# Editing a minibinder against a Paracoccaceae heme-binding protein

The target is a heme-binding protein from Paracoccaceae: MTDISLTVAQAIVAHSIAYGAERGWNPLSTVVVDAGGHAIAFARGDLAPPGRLELAIGKAKMAVMLGMGGTEIGEKAELRPAFFTSLAQAYGPFALPGQGGGLIKDASGRVIGGIGVTGATSQQDAEAATFAITACGFTAEI

The starting binder: GPPDPNAEYLFELTVPAEVAQRLAALHGATYDISKSAPQWVRITIAGDRYLLRLEKDGDRAVMDVYERK

In silico complex, binder last:
Amino acid sequence: MTDISLTVAQAIVAHSIAYGAERGWNPLSTVVVDAGGHAIAFARGDLAPPGRLELAIGKAKMAVMLGMGGTEIGEKAELRPAFFTSLAQAYGPFALPGQGGGLIKDASGRVIGGIGVTGATSQQDAEAATFAITACGFTAEI
Amino acid sequence: GPPDPNAEYLFELTVPAEVAQRLAALHGATYDISKSAPQWVRITIAGDRYLLRLEKDGDRAVMDVYERK
Repeated sequence: MTDISLTVAQAIVAHSIAYGAERGWNPLSTVVVDAGGHAIAFARGDLAPPGRLELAIGKAKMAVMLGMGGTEIGEKAELRPAFFTSLAQAYGPFALPGQGGGLIKDASGRVIGGIGVTGATSQQDAEAATFAITACGFTAEI
Repeated sequence: GPPDPNAEYLFELTVPAEVAQRLAALHGATYDISKSAPQWVRITIAGDRYLLRLEKDGDRAVMDVYERK
């Protein structure tokens, strides 16, 4: 099985948004993408402004394309911000380095998709991503 | 090793080959993705001088990033 099913993607999205809502965080928006960076499922928490889909996809796409969790991407981008801005531009209009993006892995460690969470602090976005992926029985690289 | 002996290794990324080509082109350089042999590409971004070693791995490129002094 090489791709995340719609049912699993929707569950991951729902868990991430509920996690933030239960903690009173600013509303989260979450996308789950396939291993190629194409969206499977997205939701925007109540009261979140529009435009969150683009931010969430950008984080997920960057993680999948680099094969790297968003925390590591963000750390590298902090040290070389102009390089990573150029790299994101070379990927296209929605690639975005940042915490809250990451990889979804199966039990063998194979990347089966990606996640992007946006709306709260960068650390809170990443926490919600980790929770949602692991709650659904997968391994997260965030 | 790198053709600039003082270049400092920073990190390695693996990206789609076309993305590496577009990154080079954005900064006035060329990465020829029709060739599998390693290529050294020099770019400057916001005053920072980089040296990239790009080598095809299928439809992706392994990019070793160095900073030139």

All structures and outcomes here come from comparing computer predictions, and none is measured.

## L10N and L13F

If we introduce L10N and L13F, should we expect a better binder? No, expect a decline. On the binder's first strand, N10 replaces leucine's packing against target R80 with a hydrogen bond. F13 keeps target L66 and F84 and adds M68, F83 and L87. These apparent gains don't explain the drop.

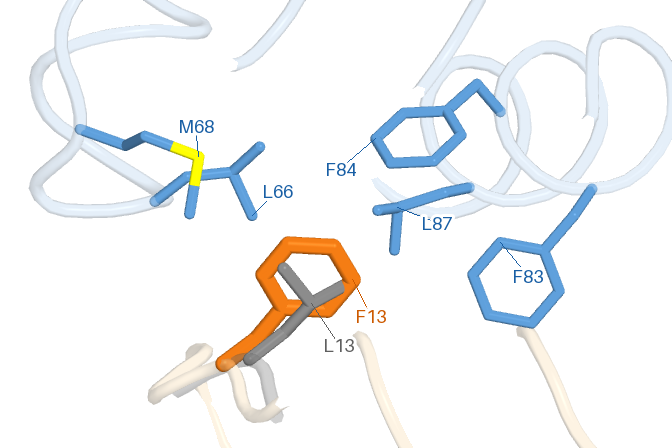
L13F near target L66, M68, F83, F84 and L87, with the old side chain gray, the new one orange and target residues blue. Dashes in these pictures mark polar contacts in a single prediction; only those that persist from model to model count as bonds in the text.

## F11E and V65I

What happens to binding with F11E and V65I? It likely stays put. The binder's F11 lies against target K76, F83 and F84. Glutamate gives up the rings for salt bridges to K76 and R80, while binder E67 loses its own bridge to R80. These changes may offset each other. I65 touches target F83, as valine does.

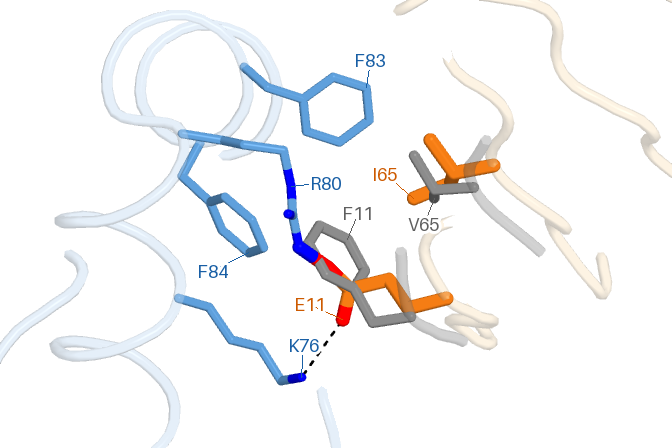
F11E and V65I beside target K76, R80, F83 and F84.

## I45S and A46W

How does predicted affinity respond to I45S and A46W? It falls. Serine loses the second strand's hold on target A82 and F83. The neighboring loop's new tryptophan covers both, plus S86, but binder H27 stops resting against S86. Loop bulk may be a poor substitute for a well-seated isoleucine.

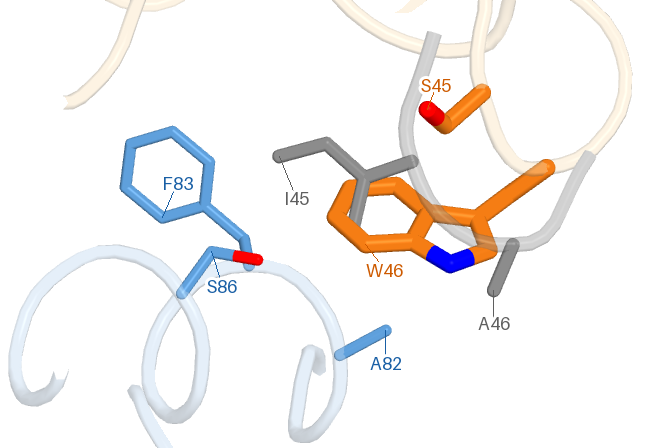
I45S and A46W beside target A82, F83 and S86.

## Y50K and R60A

Is the Y50K, R60A variant going to bind worse? Yes, far worse by prediction, with no reliable placement on the target. In the parent, Y50 on the third strand meets target R80 and F83, and R60 on the fourth hydrogen-bonds to target M65's backbone. Alanine cannot make that bond, and lysine may be repelled by R80.

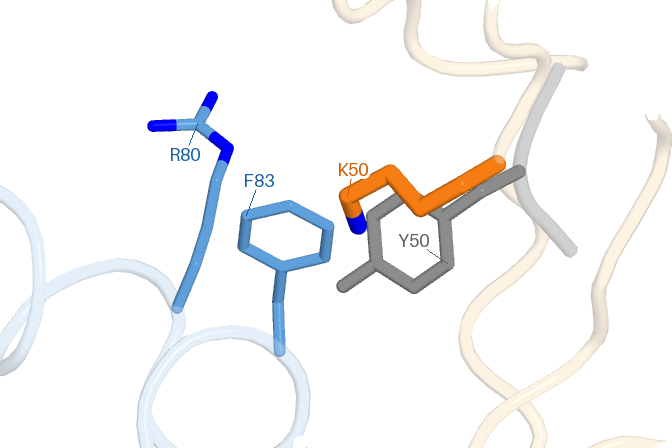
Y50K near target R80 and F83.

## V15Q, H27F and L52A

Do V15Q, H27F and L52A strengthen or weaken the modelled complex? They weaken it greatly, leaving its arrangement uncertain. The parent's V15 touches target Y91, its H27 hydrogen-bonds to S86, and its L52 grazes F83. Phenylalanine cannot form that bond, and the other edits reduce nonpolar surface, so any could contribute.

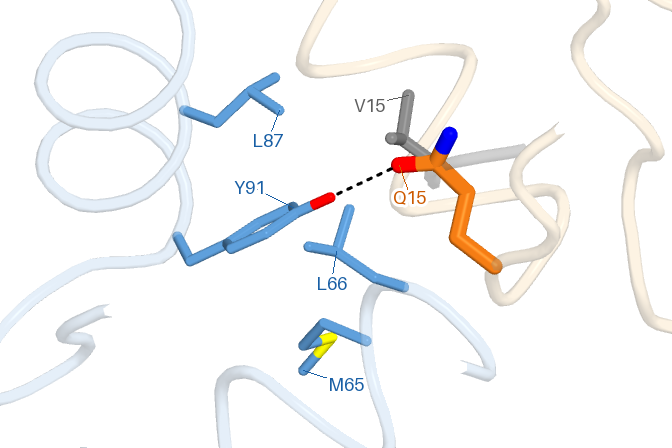
V15Q near target M65, L66, L87 and Y91.

## L10M and E67R

Should we expect L10M and E67R to help? No, expect no meaningful change. M10 leans on target R80 just as leucine does. On the fourth strand, E67R turns a salt bridge with R80 into a meeting of positive charges, but binder D48 forms a new bridge, which may compensate.

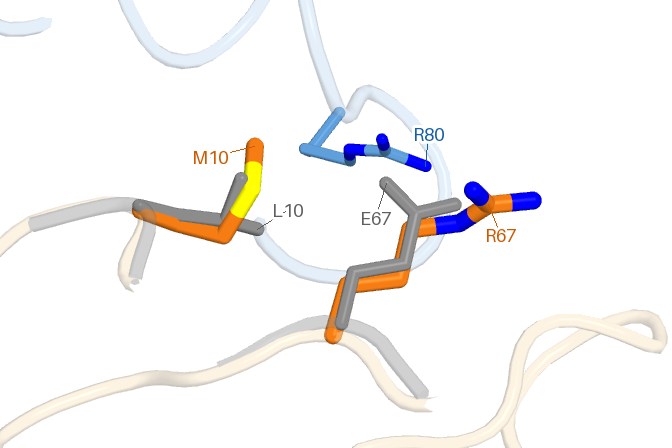
L10M and E67R beside target R80.

## Y50I and R60K

What becomes of binding with Y50I and R60K? It likely stays about level. Neither new residue keeps steady contact with target R80, F83 or M65. However, binder F11 picks up target L79, and binder L13 and M63 reach F83, perhaps making up the loss. The tyrosine and arginine thus appear replaceable.

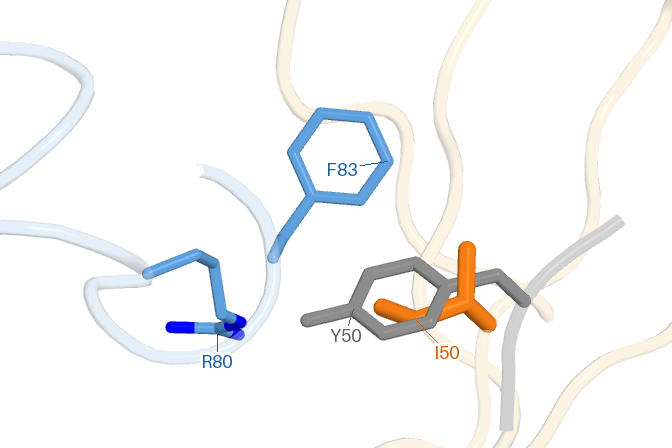
Y50I near target R80 and F83.

## L10F and F11R

Where does predicted affinity go with L10F and F11R? It falls, and the binder's position becomes doubtful. The parent's L10 meets target R80, and its F11 meets K76, F83 and F84. Arginine may be unwelcome near the positive K76 and R80, though the bulkier F10 could also interfere.

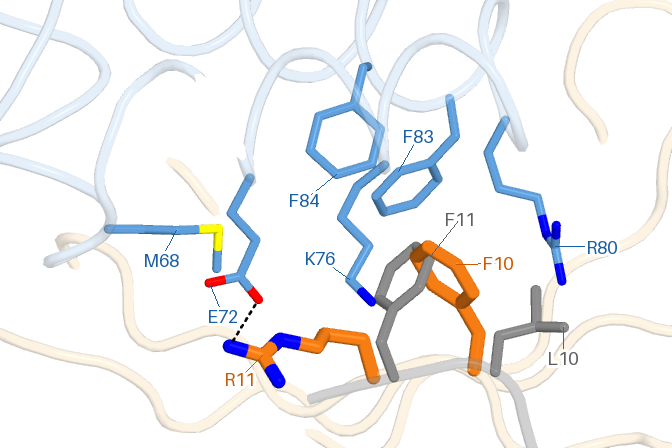
L10F and F11R near target K76, R80, F83 and F84.

## L10S and L23V

Will L10S and L23V make binding worse? Yes, the prediction is worse. S10 only brushes target R80, though binder E67 now lies against it. On the binder's helix, V23 keeps target L87 but loses F83 and S86. Binder L13 also leaves F84, and L26 leaves A90. The shorter side chains probably loosen the fit.

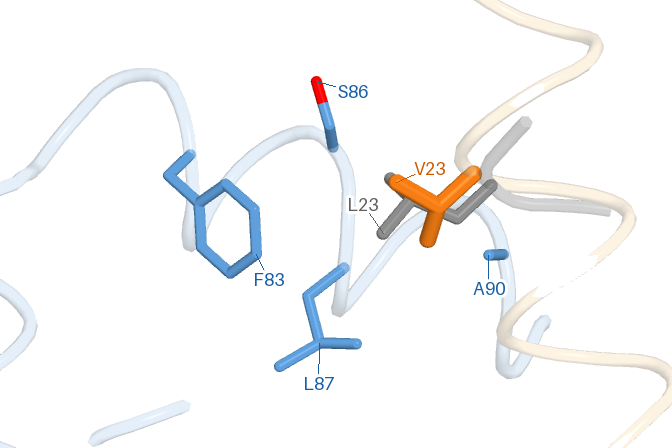
L23V beside target F83, S86, L87 and A90.

## F11Q and R22K

Do F11Q and R22K tighten or loosen the predicted complex? They loosen it. Q11 retains target F84 but not K76 or F83. On the binder's helix, K22 still touches target A90 but lacks arginine's hydrogen bond to its backbone. Binder Y50 also slips off R80. Any of these losses could matter.

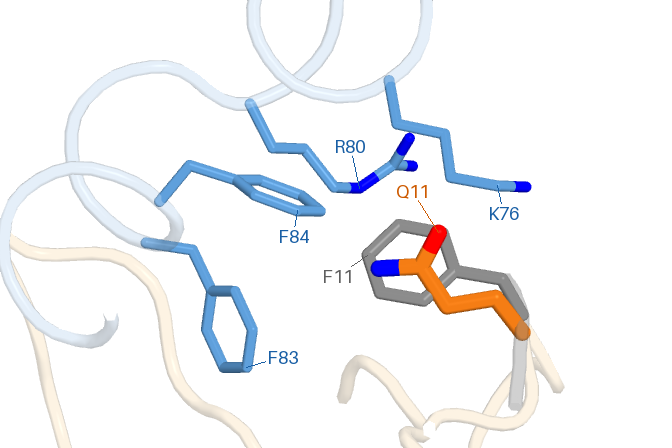
F11Q near target K76, R80, F83 and F84.

## P16K, R22F and L26F

If we make P16K, R22F and L26F, should we expect improvement? No, expect a steep decline, with no dependable docking arrangement. The parent's P16 rests on target Y91, its R22 bonds to A90's backbone, and its L26 touches Q89 and A90. Losing the bond, freeing the proline's backbone or crowding the helix face could each hurt.

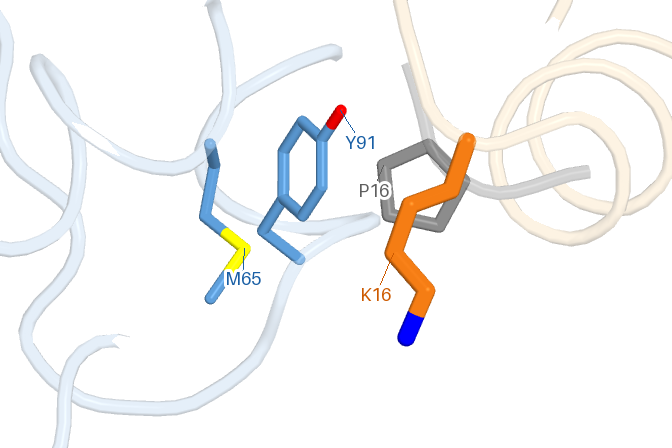
P16K near target M65 and Y91.

## F11M and S34T

What happens to binding in the F11M, S34T variant? It likely goes up, and this becomes the parent. M11 keeps only target F84, which binder L13 stops touching. Loop position 34 has no lasting target contact as serine or threonine. The contacts don't account for the gain, and neither edit can claim it alone.

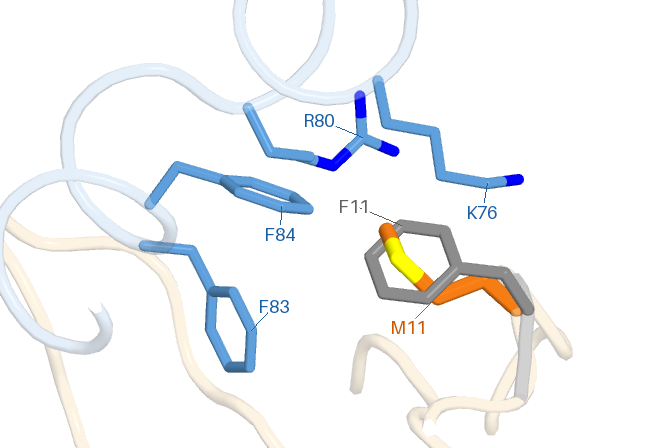
F11M near target K76, R80, F83 and F84.

## L10M and Y50L

How do L10M and Y50L change predicted affinity? It falls, so the parent stays. M10 preserves contact with target R80, while L50 keeps F83 but loses R80. Binder M11 gains K76 and L13 gains F83. Both L10M and a nonaromatic residue at 50 appear in earlier neutral steps, so context may matter.

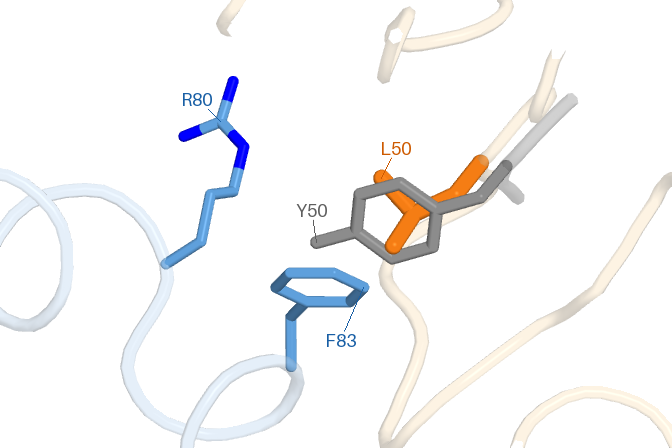
Y50L beside target R80 and F83.

## M11F, E18R and L26N

Is the M11F, E18R, L26N variant expected to bind worse? Yes, worse. Restored F11 regains target K76 and F83, and binder I45 reaches S86. On the binder's helix, N26 loses target Q89 and only skims A90. Position 18 makes no steady target contact with either charge.

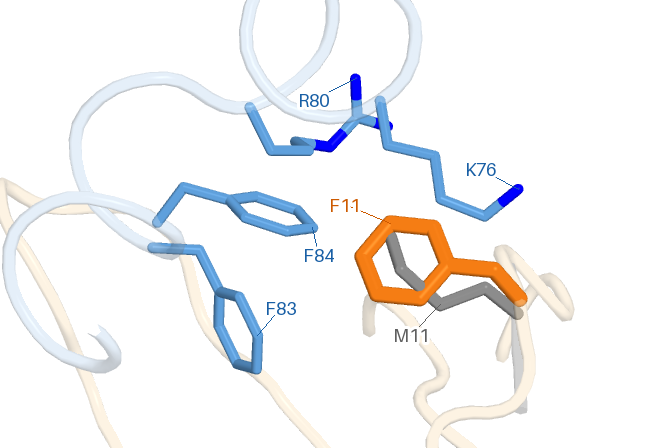
M11F beside target K76, R80, F83 and F84.

## M11F, L26N and I33P

Do M11F, L26N and I33P strengthen or weaken the computed complex? They strengthen it, and all are carried forward. F11, N26 and I45 behave as in the previous step. Binder L13 regains target F84, while H27 loses its packing against S86.

The two variants differ only at binder positions 18 and 33, both without steady target contact. Proline may stiffen the loop, E18R may be harmful, or both.

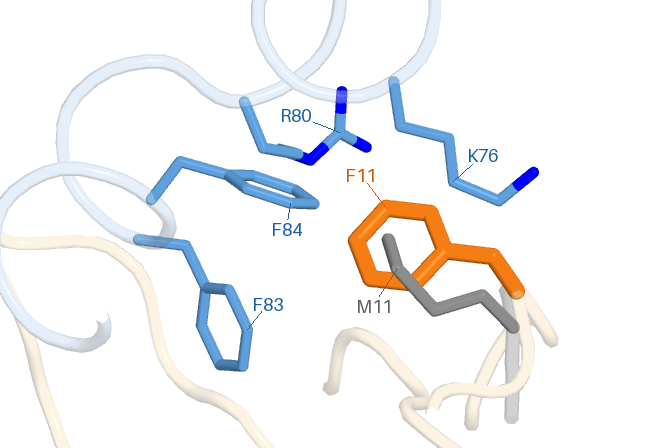
M11F near target K76, R80, F83 and F84.

## L13I and V15A

Should we expect L13I and V15A to improve the binder? Yes, improvement is expected, and both join the parent. I13 trades target L66 and F84 for M68. V15, by now only grazing target M65, L66 and L87, still brushes the first two as alanine. Between the edits, binder T14 gains a hydrogen bond to L66's backbone, suggesting that the strand settles closer.

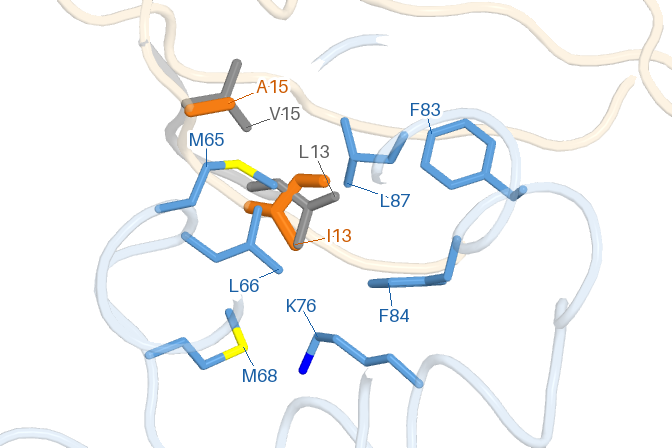
L13I and V15A near target M65, L66, M68, F84 and L87.

## P16Q, N26M and A46M

What do P16Q, N26M and A46M do to binding? It likely drops sharply. M26 reaches target S86, Q89 and A90, and M46 firms up a faint contact with A82. But Q16 only grazes M65, where proline sits snugly, and Y91. Binder I13 loses M68, and the hydrogen bonds from T14 and R22 to the target's L66 and Y91 backbones disappear. Removing proline may unsettle the strand, though no variant isolates that edit.

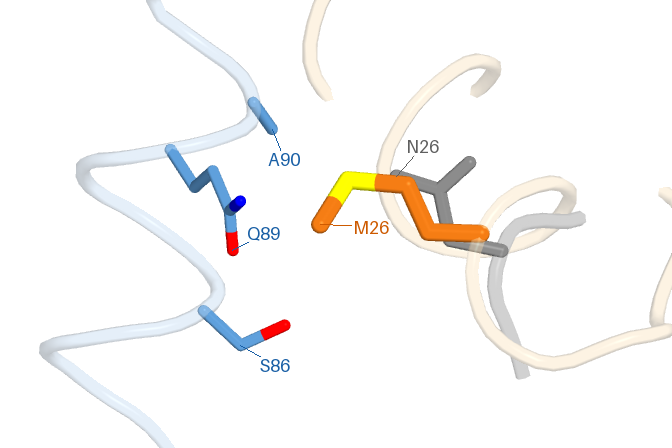
N26M beside target S86, Q89 and A90.

## What this target favors

The best design carries L13I, V15A, L26N, I33P and S34T, with F11 restored. It is predicted to bind far better than the start, with a confidently modelled interface.

Its sequence is: GPPDPNAEYLFEITAPAEVAQRLAANHGATYDPTKSAPQWVRITIAGDRYLLRLEKDGDRAVMDVYERK

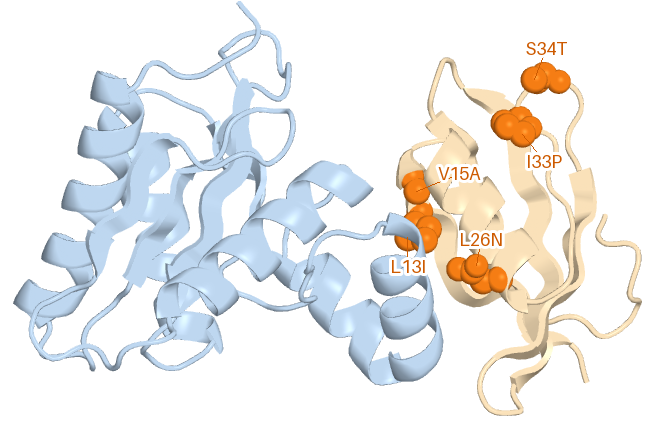
The final complex, with the target pale blue, the binder pale orange and side chains that differ from the start as orange spheres.

The predictions favor nonpolar cover for the target helix around F83, supplied by binder F11, L23, I45, Y50, L52 and V65. Binder V19 extends that cover to target A90 and Y91, while I13 and P16 meet M68 and M65. Position 11 has some latitude, since methionine appears in an improved design and glutamate in a neutral one.

Around this patch, they favor hydrogen-bonding residues: binder T14, R22 and R60 to the target backbone, and H27 to S86. Target R80 suits a nonpolar neighbor such as L10 and an acidic partner such as E67.

Since the edits come in groups, the cautions are tentative. The predictions discourage shrinking binder L23 or I45, replacing P16, R22 or H27, and placing positive charges at 11 or 50. Added bulk at 13 or 46 makes more contact, yet appears only in variants predicted to bind worse.